# Designing a minibinder for an Actinomycetes RNA methyltransferase

The target was an RNA methyltransferase from Actinomycetes, or possibly one domain of it. Its binding site combined a largely hydrophobic patch of strands with surrounding loops that carried phenylalanine, methionine and positively charged side chains.

Target sequence: MAYDDVLADRVRERLGEDVSVAEKRMFGGLSFLVHGNLVVAVSGDDLLVRVGTESMEDALARPGARPAVMGARTMRGWVFVAGDALDDEVLDSWIKSALTYNATLPAK

Starting binder, 84 residues: EILDRAKRAVNALPDPKDYSAAIERELNKYARGKSLAAQKAGFGVYISAQTFIDEKLAKGEYVDKKEIFKLLDEFLRDFDKEFN

A model of the two together, with the target as the first chain:
Amino acid sequence: MAYDDVLADRVRERLGEDVSVAEKRMFGGLSFLVHGNLVVAVSGDDLLVRVGTESMEDALARPGARPAVMGARTMRGWVFVAGDALDDEVLDSWIKSALTYNATLPAK
Amino acid sequence: EILDRAKRAVNALPDPKDYSAAIERELNKYARGKSLAAQKAGFGVYISAQTFIDEKLAKGEYVDKKEIFKLLDEFLRDFDKEFN
């Protein structure tokens, strides 16, 4: 498995079974989309979180967060959060941050 | 060759809202079975394209396919690094 199934289950539980929520296996991970827009993804033992460029400074100040670097690219507006920093309260908070940004995007 | 398929898929779509899904589909087919590093590089290209598209759509601005194609062309260069 190229991603943590337990973390994926924890994310799935928190996003619920709303018709707007979709899961897609892509690039060795599991991505979660809300209204057609990627909100978070599970990659290896880490959570990828879309926070938007304006929230990057605040997001990076949080424990276990780092800029999302993929191959030779740093993804502006996205952070990885280490799975070992994700107790239930912290995970809830990151998902809330991601959903807040997601709400600013046009539905697809 | 694979990038040509992704570009053709985008060119065939009238609505920019559908571009991200087409790009994911074509790049993911190529990345499947590759190293984790190569898959992450492909994911980065997809995320970059999606971010560009989403920012344009949120502002009601024109989504320029040429900029998307530049991002897809960078995919090959990133893959070459991961395979060399």

In the starting model, binder helix 2 lay against the target's Met26 and Phe27. Helix 3 crossed the strands, setting Phe43 among the target's Phe27, Leu38, Ala41, Leu48 and Met70, while helix 4 met the target's Arg73. Each variant was made from the best design so far, the current lead, and compared with it. All structures and changes in binding were predicted, not measured.

Variant 1. The predicted outcome of Y46V was a loss of binding. Tyr46, on binder helix 3, had rested against the target's Met26 and Phe27, whereas valine reached only Met26. The binder's Phe43 also lost Phe27 while finding other neighbors, and Asn28 lost a hydrogen bond to the target backbone. Valine was probably too short to stand in for the ring.

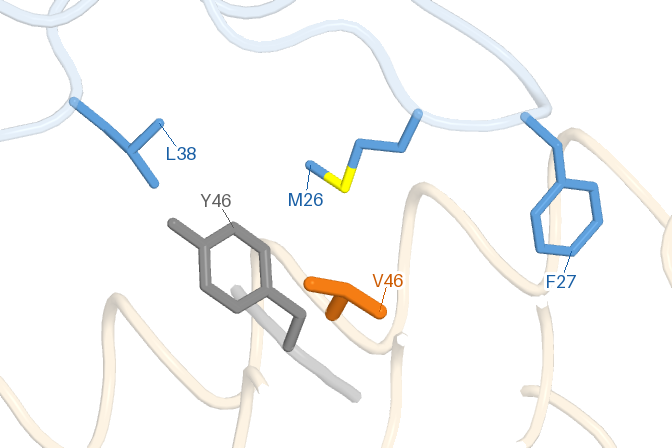
Y46V beside target Met26, Phe27 and Leu38, with the old side chain in gray, the new one in orange and target residues in blue. Here and below, any dashes link polar atoms that lie close in one sampled model; some don't hold up in repeat predictions, and the text doesn't count them.

Variant 2. In summary, E24W was a predicted setback. At this helix 2 position, tryptophan leaned on the target's Met26 as glutamate had. Elsewhere, the binder's Asn28 slipped off Met26 and its Phe43 left the target's Leu38. The bulky ring may have disturbed the fit without finding a new partner.

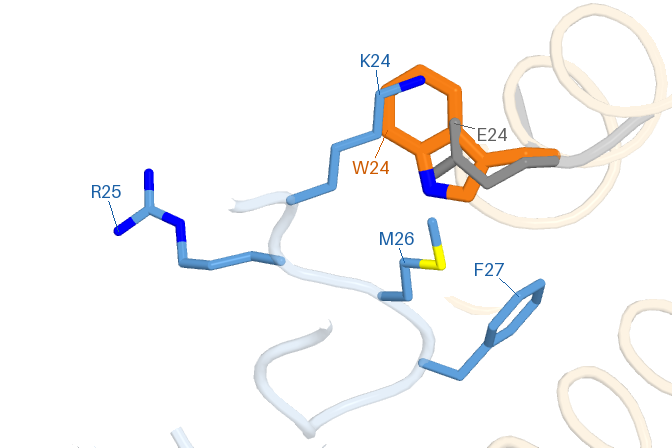
E24W with target Lys24, Arg25, Met26 and Phe27.

Variant 3. What N28Y produced was much weaker predicted binding. Asn28, on binder helix 2, had hydrogen-bonded to the backbone of the target's Arg25 and Phe27 and nestled against Met26 and Phe27. Tyrosine only grazed Phe27, and the binder's Phe43 lost the target's Leu38. A large ring was probably hard to accommodate so near the target backbone.

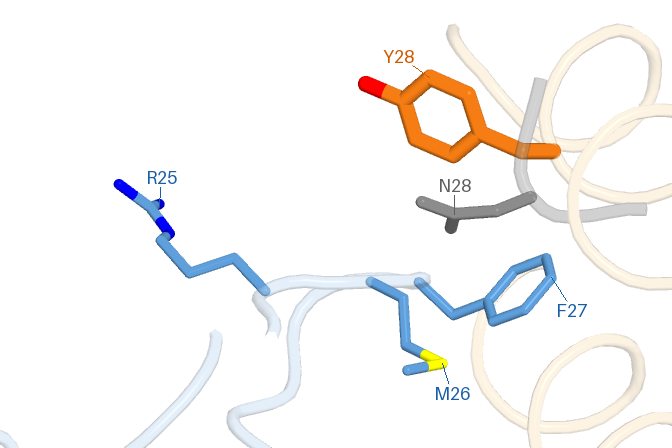
N28Y with target Arg25, Met26 and Phe27.

Variant 4. The outcome of E24Q was no real change in computed binding. Glutamine kept the contact with the target's Met26. It has nearly the shape of glutamate but no charge, which suggests that the charge mattered little in this design. The starting binder remained the current lead.

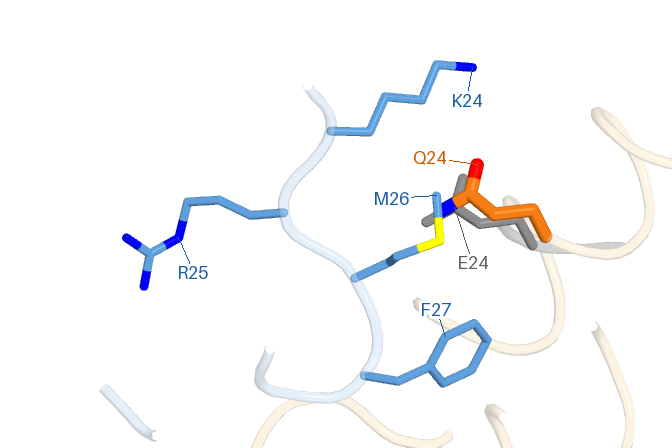
E24Q with target Lys24, Arg25, Met26 and Phe27.

Variant 5. L27F amounted to a neutral change in the prediction. Both leucine and phenylalanine at this spot on binder helix 2 lay against the target's Phe27. Either hydrophobic side chain seemed adequate, with no evident reward for pairing aromatic rings, and the leucine stayed.

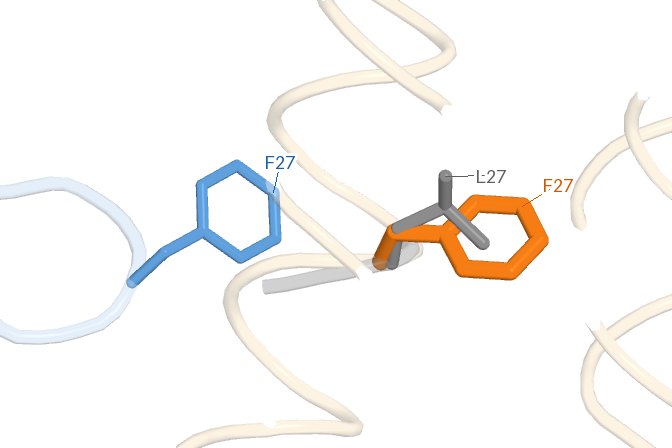
The binder's L27F with the target's Phe27.

Variant 6. D18K+N28S left predicted binding essentially unaltered. Binder position 18, on helix 2, had no lasting contact with the target before or after. Serine at 28 gave up the asparagine's hydrogen bonds and only brushed the target's Met26 and Phe27. Those bonds thus looked dispensable, pointing to bulk as the likelier trouble with tyrosine. The pair was not adopted.

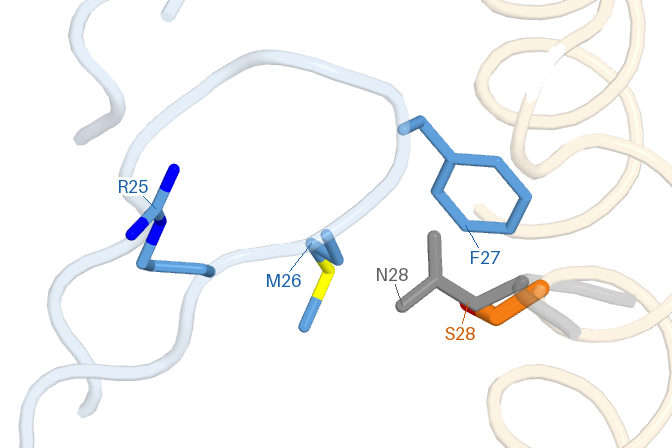
N28S with target Arg25, Met26 and Phe27.

Variant 7. The outcome of N28S+F75R was a large gain in predicted binding. Ser28 again made only light contact. On binder helix 4, Phe75 had scarcely reached the target's Arg73, while arginine lay against it despite their shared positive charge, as the flat ends of arginines sometimes do. The binder's Lys17 gained a hydrogen bond to the backbone of the target's Ala107, and the binder's Glu74 lost its salt bridge to Arg73. Variant 6 hints that position 75 mattered, but F75R was not tried alone, and the contacts do not readily explain so large a gain. Both mutations entered the current lead.

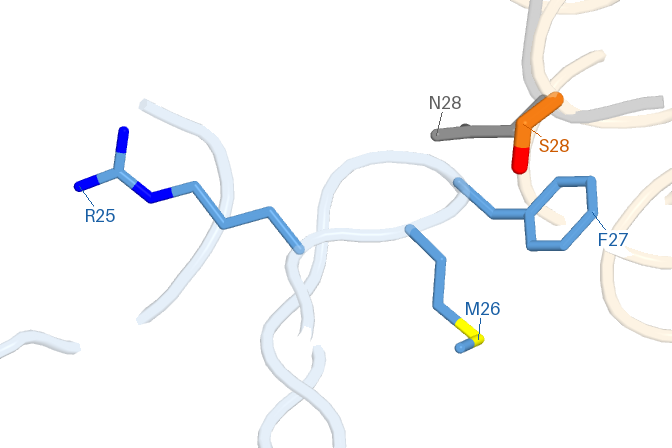
N28S alongside target Arg25, Met26 and Phe27.

Variant 8. In short, Q39Y+R75W was a major predicted setback. On binder helix 3, tyrosine preserved Gln39's contact with the target's Phe27 but lost its hydrogen bond to the backbone of Gly28. Tryptophan at 75 hardly met the target's Arg73. Either loss could have been responsible, and polar contacts gained by the binder's Gln50 and Glu74 did not compensate.

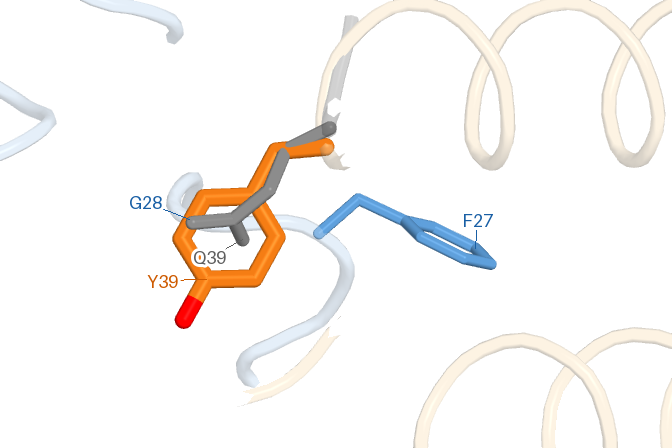
Q39Y with target Phe27 and Gly28.

Variant 9. What Q50A produced was tighter predicted binding. Gln50, on binder helix 3, had skimmed the target's Leu38, Arg50, Trp78 and Lys108, and alanine retained only a faint contact with Arg50. No new interaction explains the gain, though it may have helped to remove a flexible polar side chain that lacked a firm partner. Q50A joined the current lead.

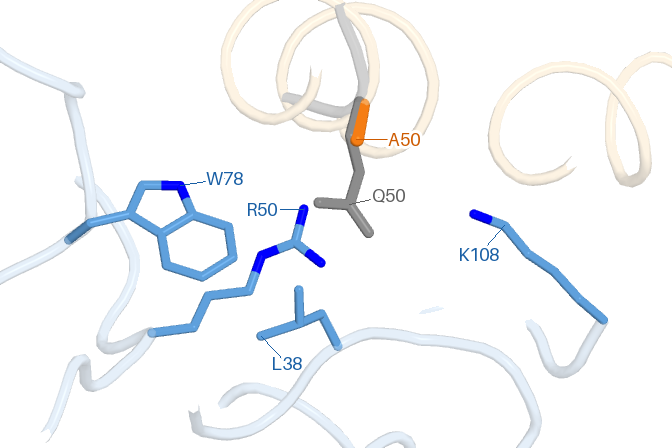
Q50A with target Leu38, Arg50, Trp78 and Lys108.

Variant 10. The predicted outcome of Y46A+D54Q was a severe loss of binding. In the current lead, Tyr46 covered the target's Met26, Phe27 and Leu38, while Asp54, farther along helix 3, formed salt bridges with the target's Arg50 and Lys108. With both ring and charge gone, the binder could not be placed reliably on the target. Its new contacts were therefore unknown, as was each mutation's share of the loss.

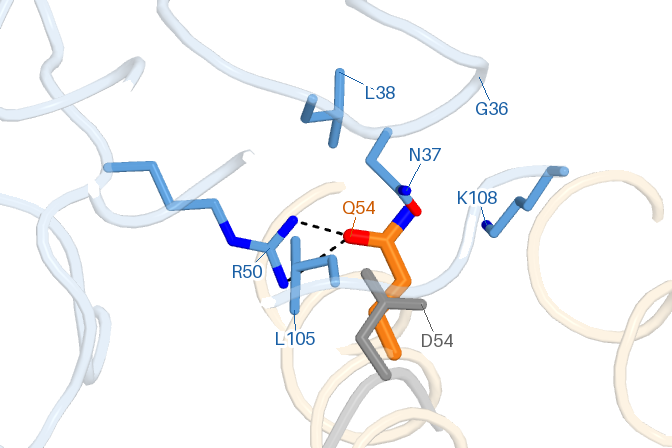
D54Q with target Gly36, Asn37, Leu38, Arg50, Leu105 and Lys108.

Variant 11. A58Y came out as a setback in the prediction. Ala58, on binder helix 3, had sat lightly beside the target's Thr104, Leu105 and Pro106. Tyrosine pressed against Thr104, but the binder's Phe43 lost the target's Leu38. Extra bulk at this edge may have nudged the helix out of its better seating.

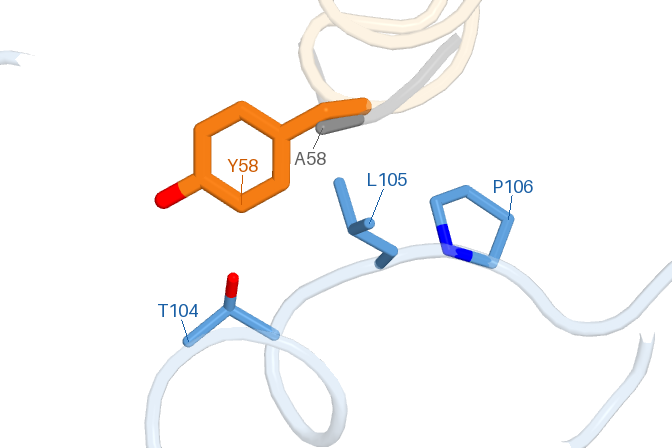
A58Y with target Thr104, Leu105 and Pro106.

Variant 12. D54L+R75W produced far weaker modelled binding. Leucine at 54 traded the salt bridges with the target's Arg50 and Lys108 for hydrophobic contact with Leu105 and Pro106, while tryptophan at 75 stayed against the target's Arg73. Among other shifts, the binder's Thr51 lost its hydrogen bond to the target's Trp78. Removing an acid from these basic surroundings is a plausible cause, but the tryptophan could also have contributed.

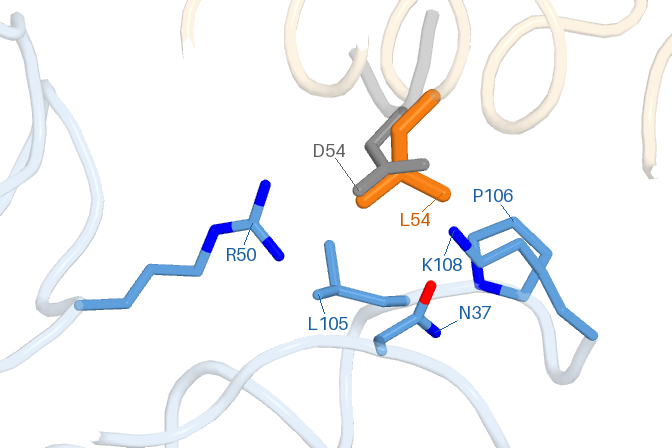
D54L with target Asn37, Arg50, Leu105, Pro106 and Lys108.

Variant 13. The outcome of G42L was a gain in predicted binding. Lacking a side chain, Gly42 on binder helix 3 had offered the target's Phe27 almost nothing. Leucine settled against that ring, probably burying more of it alongside the binder's Leu27, Ala31, Gln39, Phe43 and Tyr46. G42L was carried into the current lead.

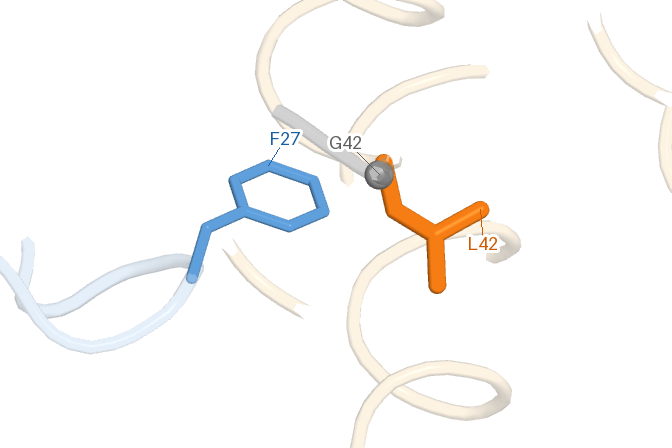
G42L with target Phe27.

Variant 14. Taken together, R75L+D78E was predicted to be a neutral change. On binder helix 4, leucine maintained the contact with the target's Arg73, and glutamate maintained the salt bridge to it. This suggests that position 75 did not need a positive charge. Neither mutation was kept.

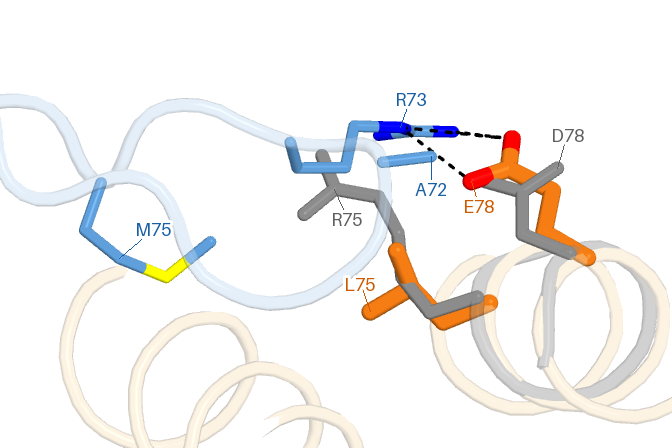
R75L+D78E with target Ala72, Arg73 and Met75.

Variant 15. What K17E produced was essentially unaltered computed binding. Lys17, on binder helix 2, had run alongside the target's Lys108, whereas glutamate only approached Ala107 and Lys108. The reversed charge formed no salt bridge, perhaps because this end of the target chain is exposed and mobile. Lysine stayed.

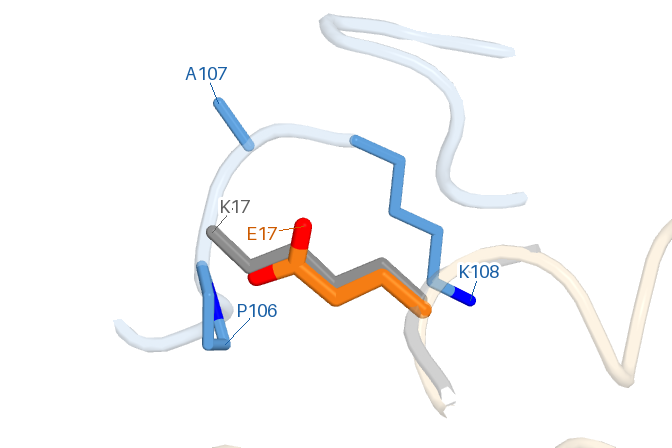
K17E with target Pro106, Ala107 and Lys108.

Variant 16. In summary, D78E alone was neutral in the prediction. Both acids at this helix 4 position formed a salt bridge with the target's Arg73, whose flexible side chain could presumably absorb the difference in length. That also made it less likely that opposing effects had cancelled in variant 14. The current lead kept Asp78.

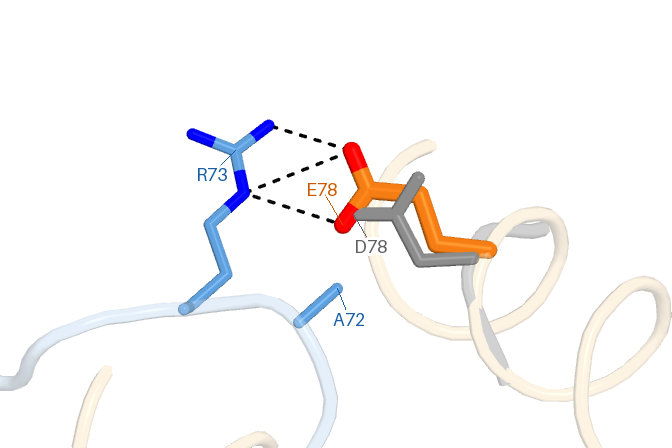
D78E with target Ala72 and Arg73.

The best design overall was variant 13, carrying N28S+G42L+Q50A+F75R. It ranked far above the start in predicted binding, and its interface was modelled with confidence.

Final sequence: EILDRAKRAVNALPDPKDYSAAIERELSKYARGKSLAAQKALFGVYISAATFIDEKLAKGEYVDKKEIFKLLDERLRDFDKEFN

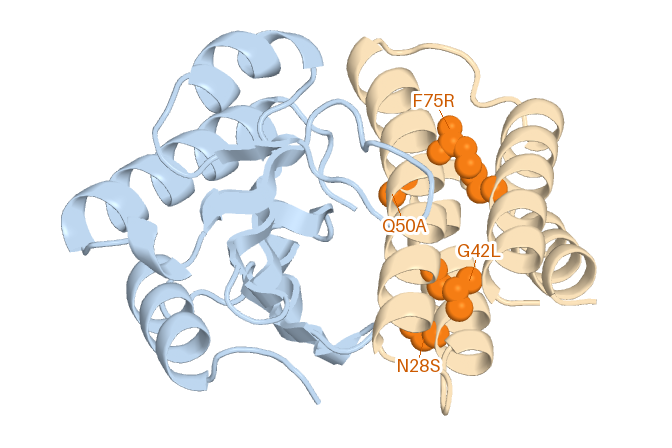
The whole final complex, with the target in pale blue, the binder in pale orange and the side chains that differ from the start as orange spheres.

For this target, the predictions favored a hydrophobic enclosure around its Met26 and Phe27. The binder supplied this with Ala31, Leu42, Phe43, Tyr46 and either leucine or phenylalanine at 27, flanked by glutamate or glutamine at 24 and by Gln39, which bonded to the target backbone. Binder Phe43 and Ile47 covered the strands and Thr51 bonded to the target's Trp78, though these positions were never varied. The best models also paired acids with the target's basic residues: Asp54 with Arg50 and Lys108, and aspartate or glutamate at 78 with Arg73. Arginine or leucine suited binder position 75, alanine suited 50, and serine was accommodated at 28.

The predictions disfavored shrinking the binder's Tyr46 and placing large aromatic rings at 24, 28 or 58. Variants that replaced Asp54 or Gln39, or put tryptophan at 75, also fared badly, although those mutations were seen only in pairs. Added bulk helped only at binder position 42, where it appeared to fill a gap beside the target's Phe27.